Researcher: The target is tRNA wybutosine-synthesizing protein 3 from Saccharomycetales, possibly just one domain of it. Its site consists of helices and neighbouring loops, and the binder is a nanobody.

Target sequence: MARQNPFDQKKASILAEIQSLQPDLSPKGDVDVLCYPIMELINSHNDMVTTSSCSGRLSVFIEGTKSHNGLQKSGGKGEGGRWLYVTHDVNEVRGWLDKINPDTFTFAQEDFTHLIGDSVSGKRLALYKYEPFILHVKCRDFAVASKLYNTAMSCGFRESGIGSNNLVAIRINIRLDIPIGFLDETTNKITCCVFPHYIKFIDELTVSKFEENKKKMQVFYDRVESNMFETAGVNTSLD

Starting nanobody: QVQLQESGGGLVQAGGSLRLSCAASGNTSSIGVIGWYRQAPGKEREFVAAILRSGRTNYADSVKGRFTISRDNAKNTVYLQMNSLKPEDTAVYYCASGFLLYWGQGTQVTVSS

This is the structural model for those sequences.
């Protein structure tokens, strides 16, 4: 029995899984409408397959407890970490504060610095984050992986890399990571350390990040199309 | 909601030619890529060729130089011109789009030796 090509088997398995989950049933994989074009493009190439994607999002959450080796367990429920708001839709950025329980925040009226003590490192922070597009692509061999990596780098995806087994991470630094307060353990409410109008200001900055991210995704799409796919009508006679 | 319909399959002698068509209907404005795949009895479905809305293409090595994919966007139809056919090209040929979410029913191509 001839040895089957491991990449072809792996790609077939990955595509079958995507097909069986349907896009609207894969919330943790988060194939939203913004990722459809780039995933379709890459998956149509014989030597590439997408393994995971995120189009970009705003998240507001409370950190979990920092009780083990100083490591923070964010996003999880076991250590008290909690999401307050998450959206992939730029139109849902403005006004997010009005969409959550109004008892969630207490806006600091006075100097709260004495409540911090010697360090903020022990506080469970309320964090406001924008996270950009990220894509992972498995490639048939290193030549294809290198070509895709260089394509991403040429588009300003400077956090990109090639991992083991020719897995290419496509990553860009379009981020916000803004502490806006901390959890008051006695009331289980967030002491918000910024004025409400500052939240409106960072919401506008987040809208700008969403738009920058969308433009970079399109640039990446166009460059992958031109670099990885052949021009129509080019006849390359072999022998 | 996209429907794909293949046609043009049949029986042909080795060395001959066939032209397959894939007609797309429904919400076709969102489709950027249409591809051809084939499945021989007892084998897994394999990639043959793909064409982008822009007309750019990608081919499997086994068909490069013999098969040509083309696209008529006005008719929402993709063609696969298959020349210099070999018995190993015998398979059911499918067109697909949308992360392979939309597939046609397939058309049989049989190449006699």
């Amino acid at each position: 029995m001839a040895r089957q090509n491991p990449f072809d088997q792996k790609k077939a398995s990955i595509l079958a899984e995507i097909q069986s989950l349907q896009p609207d049933l894969s919330p943790k994989g988060d194939v939203d409408v913004l990722c459809y074009p780039i995933m379709e493009l890459i998956n149509s190439h014989n030597d590439m397959v997408t393994t995971s994607s995120c189009s970009g999002r705003l998240s507001v959450f409370i950190e979990g407890t920092k009780s083990h080796n100083g490591l923070q367990k964010s996003g999880g429920k076991g250590e008290g970490g909690r999401w307050l708001y998450v959206t992939h839709d730029v139109n849902e950025v403005r006004g997010w504060l009005d969409k959550i329980n109004p008892d969630t925040f207490t806006f600091a009226q006075e100097d709260f610095t004495h409540l911090i003590g010697d360090s903020v490192s022990g506080k469970r922070l309320a964090l406001y984050k924008y996270e950009p597009f990220i894509l992972h692509v498995k490639c048939r061999d290193f030549a294809v992986a290198s070509k895709l990596y260089n394509t991403a780098m040429s588009c300003g995806f400077r956090e990109s890399g090639i991992g083991s087994n020719n897995l290419v991470a496509i990553r860009i630094n379009i981020r916000l990571d803004i502490p806006i307060g901390f959890l008051d353990e006695t009331t289980n409410k967030i002491t918000c350390c910024v004025f409400p109008h500052y939240i409106k200001f960072i919401d506008e900055l987040t809208v700008s990040k969403f738009e920058e991210n969308k433009k970079k995704m399109q640039v990446f799409y166009d460059r992958v199309e031109s670099n990885m796919f052949e021009t129509a009508g080019v006849n390359t006679s072999l022998d | 909601q996209v429907q794909l319909q293949e046609s043009g399959g049949g029986l042909v002698q080795a060395g001959g030619s066939l032209r397959l068509s894939c007609a797309a209907s429904g919400n076709t404005s969102s489709i950027g890529v249409i591809g051809w795949y084939r499945q021989a009895p007892g084998k897994e479905r394999e990639f043959v060729a793909a064409i982008l809305r822009s007309g750019r293409t990608n081919y499997a090595d086994s068909v490069k130089g013999r098969f040509t994919i083309s696209r008529d966007n006005a008719k929402n139809t993709v063609y696969l011109q298959m020349n210099s056919l070999k018995p190993e090209d015998t398979a059911v040929y499918y067109c697909a789009s949308g992360f392979l979410l939309y597939w046609g029913q397939g058309t049989q191509v049989t190449v006699s030796s």

Modeller: All structures and binding outcomes here are computed predictions, not measurements. Residues are numbered sequentially along each chain, not by an antibody scheme.

Researcher: What does the nanobody mutation L52G, in CDR2, do?

Modeller: It is predicted to impair binding severely, so the starting design remains the incumbent. L52 rests against target L41, E225 and F229, whereas the glycine candidate cannot be placed reliably. Removing the side chain probably leaves a gap over a largely hydrophobic patch.

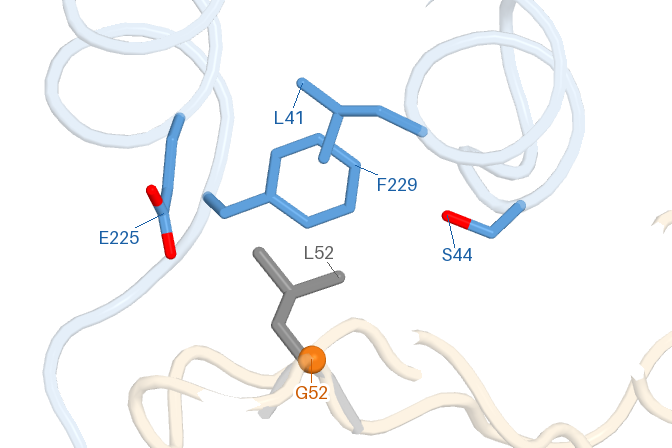
L52G laid onto the earlier pose, with the old side chain gray, the new residue orange, and target L41, S44, E225 and F229 blue. In every panel, a dashed line is a polar contact in that particular model; the text follows the consensus of the predictions, so the two can differ.

Researcher: And V33I, in CDR1?

Modeller: Predicted affinity rises, and this candidate becomes the incumbent. Valine touches target E40 and S44; isoleucine keeps both and also reaches L41. The extra carbon plausibly fills space beside that leucine.

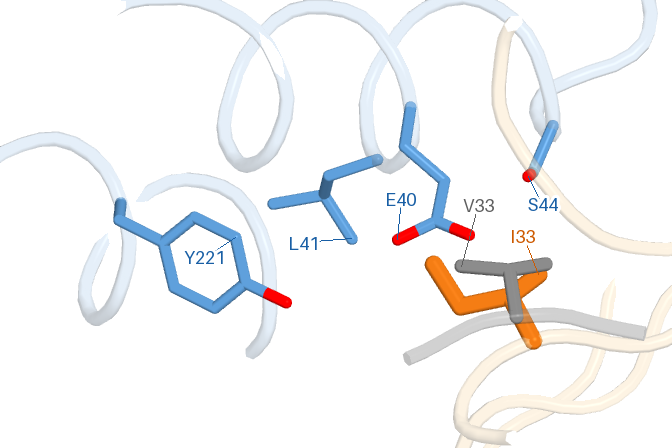
V33I beside target E40, L41, S44 and Y221.

Researcher: What about N58K in CDR2, together with F99M and L100P in CDR3?

Modeller: The combination is predicted to be highly deleterious and is dropped. In the incumbent, N58 hydrogen-bonds to target H45 and the N46 backbone, and touches F229. Binder F99 lies against target I18, L25, Y36, M39 and E40, while binder L100 grazes target Q19. The candidate has no dependable bound arrangement. Lysine might disrupt the hydrogen bonds, or proline might distort the loop, but the mutations cannot be judged separately.

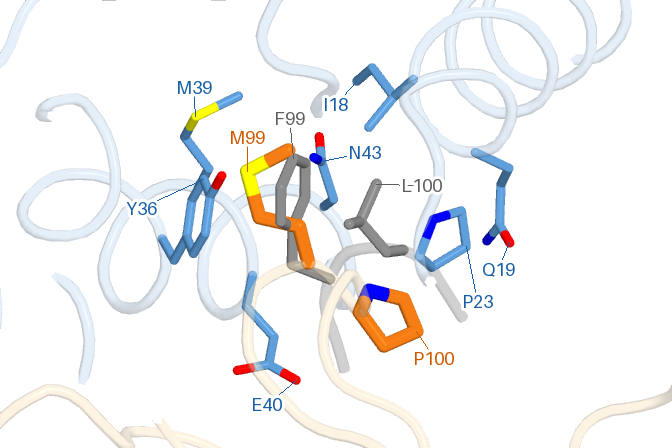
F99M and L100P with target I18, Q19, Y36, M39 and E40.

Researcher: How does I51T, in CDR2, fare?

Modeller: It is predicted to be neutral, and the incumbent stays. Neither side chain makes lasting contact with the target. Elsewhere, the binder's F99 backbone gains a hydrogen bond to target E40, and binder L100 settles against target Q19, without evident benefit.

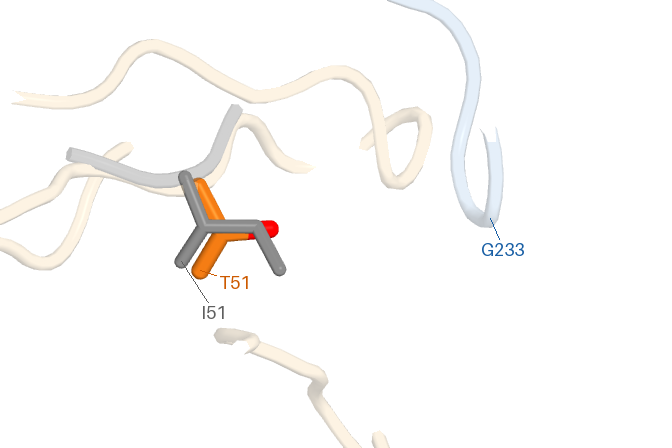
I51T with target G233.

Researcher: What happens with L101K, in CDR3?

Modeller: This mutation is predicted to improve binding and is carried forward. Leucine touches target Q19, yet lysine has no steady partner. Elsewhere, binder F47 meets target S44, the binder's F99 backbone bonds to target E40, and binder D61 approaches the like-charged target D47. These mixed changes do not clearly explain the gain.

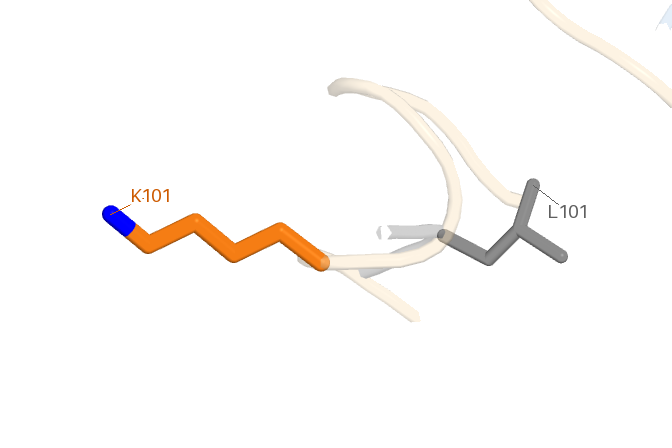
L101K, with the old binder laid onto the new pose and no target residue close enough to draw.

Researcher: And R56N, in CDR2?

Modeller: Predicted affinity falls, so arginine stays. It stretches along target E225, S226, F229, E230 and T231 and hydrogen-bonds to the F229 backbone. Asparagine bonds to the target's E225 backbone and touches E230, but seems too short to cover the same surface.

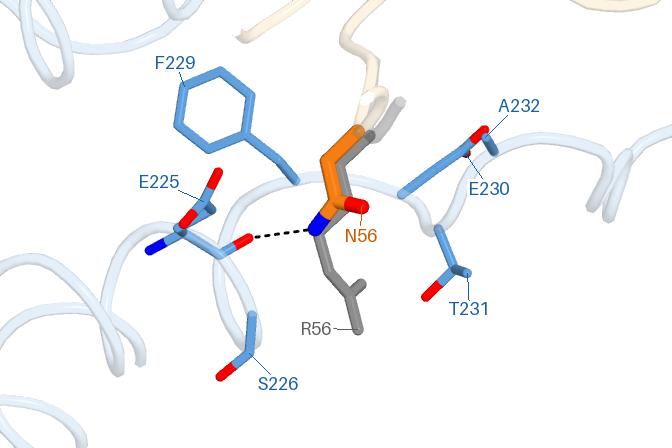
R56N alongside target E225, S226, F229, E230 and T231.

Researcher: What does G98Q do in CDR3?

Modeller: The candidate is less likely to bind, by the model, and is set aside. Glycine's backbone hydrogen-bonds to target E40, whereas glutamine only brushes Q19 and E40. The binder also loses its F99 backbone bond to target E40 and its F47 contact with target S44. A side chain here may keep the loop from sitting close.

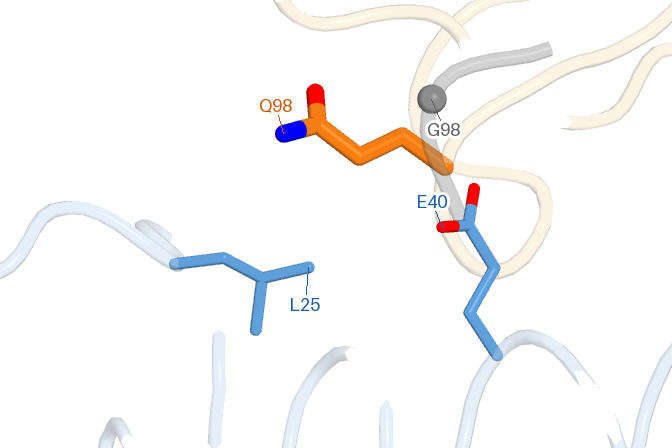
G98Q with target L25 and E40.

Researcher: How about I33Y, back in CDR1?

Modeller: It is predicted to be very damaging, and isoleucine is retained. I33 sits against target E40 and L41, but with tyrosine no convincing complex emerges. Taken with the valine result, this suggests room for an extra carbon but not for an aromatic ring.

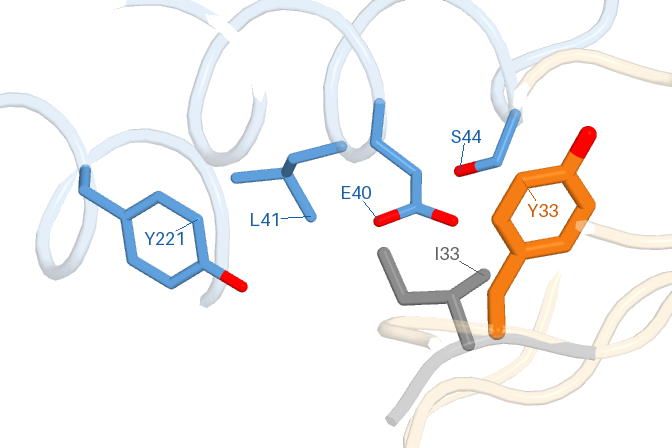
I33Y with target E40, L41, S44 and Y221.

Researcher: What comes of A50V and S54N in CDR2, plus F99N in CDR3?

Modeller: Together they are predicted to be beneficial, giving a new incumbent in a shifted pose. Binder position 50 trades target S44 for F229, a reasonable partner for valine. N54 hydrogen-bonds to target E40's distant neighbour in the site, E225, as serine does. N99 gives up phenylalanine's contacts with target I18, Y36, M39 and N43 but still touches E40, and its backbone bond moves from E40 to Q19.

Binder E44 also gains a hydrogen bond to target Q4, and binder R53 a salt bridge to target E40, while binder F47, R56 and N58 shed some contact. No single mutation can take the credit.

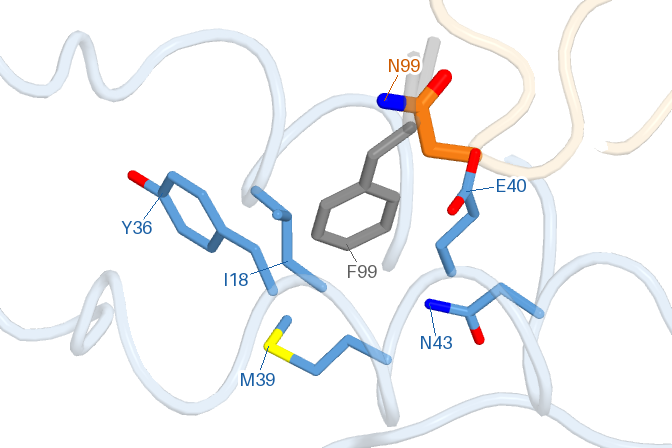
F99N with target I18, Y36, M39, E40 and N43.

Researcher: And R53H, in CDR2?

Modeller: It is predicted to be tolerated, with no real gain, so the incumbent keeps arginine. Histidine loses the salt bridge to target E40 and only skims Y221 and E225. That bridge apparently contributes little.

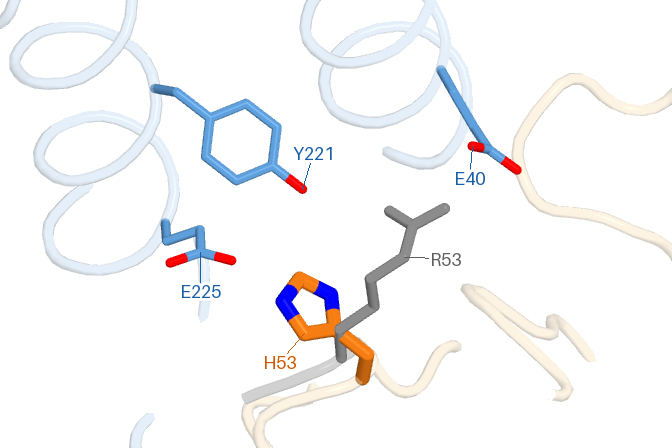
R53H with target E40, Y221 and E225.

Researcher: What about N54R, next door?

Modeller: Predicted affinity holds about level, and N54 stays. Arginine replaces the hydrogen bond to target E225 with salt bridges to D222 and E225, and binder R56 regains contact with E225. The cost of desolvating and ordering a long charged side chain may offset the attraction.

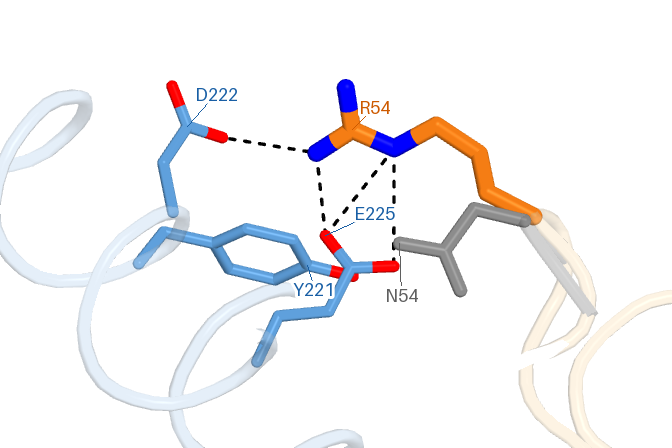
N54R with target Y221, D222 and E225.

Researcher: How does the CDR3 reversion K101L fare?

Modeller: It is predicted to be neutral, leaving lysine in place. Leucine lies more fully against target Q19, but the binder's N99 backbone loses its bond to that residue. Lysine's earlier advantage seems to depend on the surrounding sequence or pose.

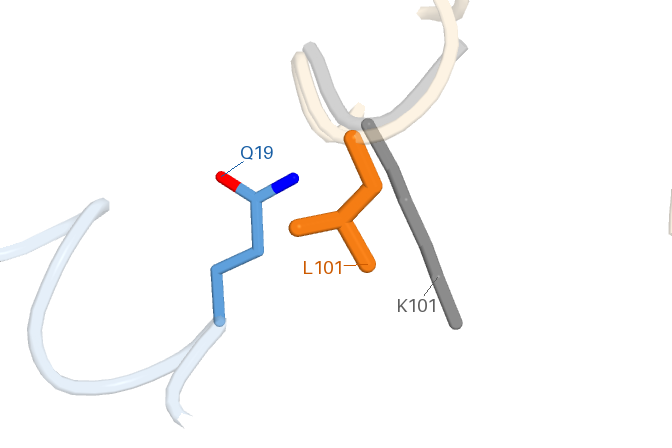
K101L beside target Q19.

Researcher: What does L52Y do in CDR2?

Modeller: Predicted affinity falls sharply, and the incumbent stands. Leucine nestles against target L41, E225 and F229, while the tyrosine candidate's placement is uncertain. Since glycine also fares badly, this spot appears to need a medium-sized hydrophobic side chain.

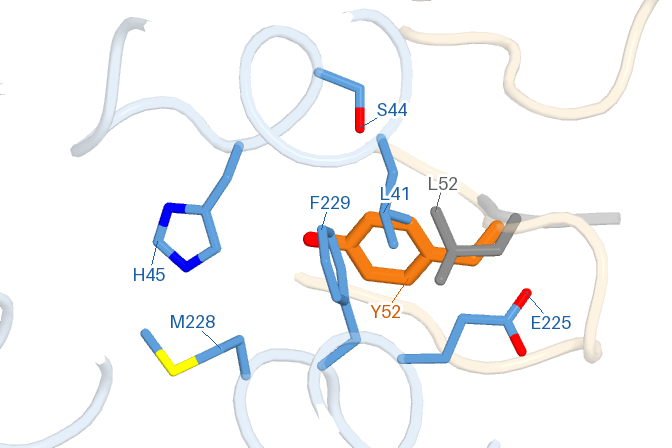
L52Y laid onto the earlier pose, with target L41, S44, H45, E225, M228 and F229.

Researcher: And I33V, R56Y and L100I, one in each CDR?

Modeller: By the model, this candidate is far less likely to bind, and it is not kept. V33 still touches target E40 and L41, but the pose shifts. Y56 contacts only target F229, losing arginine's backbone bond there and its reach to S226, E230 and T231. Binder position 100 leaves target L15 and Q19 for I18, Y36, M39 and E40.

Binder N54 and N58 gain hydrogen bonds, while framework E44 and F47 lose target Q4 and N46, respectively. Earlier candidates cast suspicion on the mutations at 33 and 56, but their shares here are unknown.

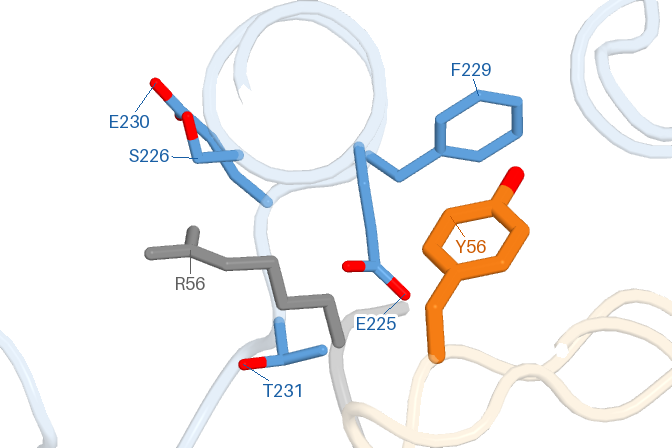
R56Y with target E225, S226, F229, E230 and T231.

Researcher: Which design comes out best overall?

Modeller: The one carrying V33I, A50V, S54N, F99N and L101K. It is predicted to bind far better than the start, and its interface is modelled with confidence.

Final nanobody: QVQLQESGGGLVQAGGSLRLSCAASGNTSSIGIIGWYRQAPGKEREFVAVILRNGRTNYADSVKGRFTISRDNAKNTVYLQMNSLKPEDTAVYYCASGNLKYWGQGTQVTVSS

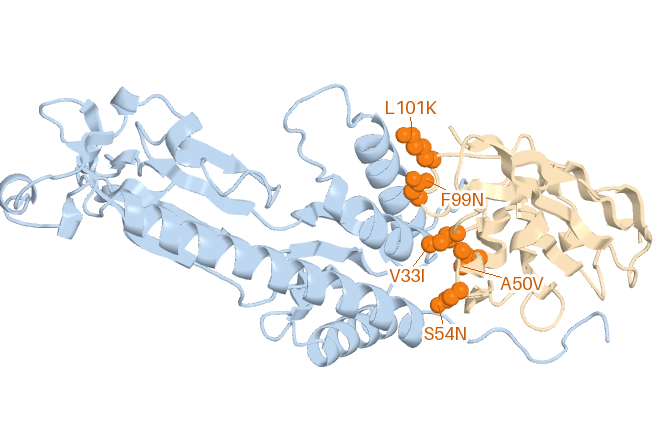
The whole final complex, with the target pale blue, the binder pale orange, and side chains that differ from the start as orange spheres.

Researcher: What does this target want from a binder?

Modeller: The predictions favor medium-sized aliphatic side chains around target L41: isoleucine at binder position 33 and leucine at 52. They favor the long arginine at 56, running along target S226 and F229 to T231, and glycine at 98, where CDR3 engages the target through its backbone. V50, N54 and N99 are supported only as a set. Binder T57 and N58 add hydrogen bonds and L100 covers target L15, though none is examined alone.

Extra salt bridges from positions 53 and 54 bring no clear predicted benefit. The mutations to avoid are tyrosine at 33 or 52, glycine at 52, the shorter asparagine at 56 and glutamine at 98.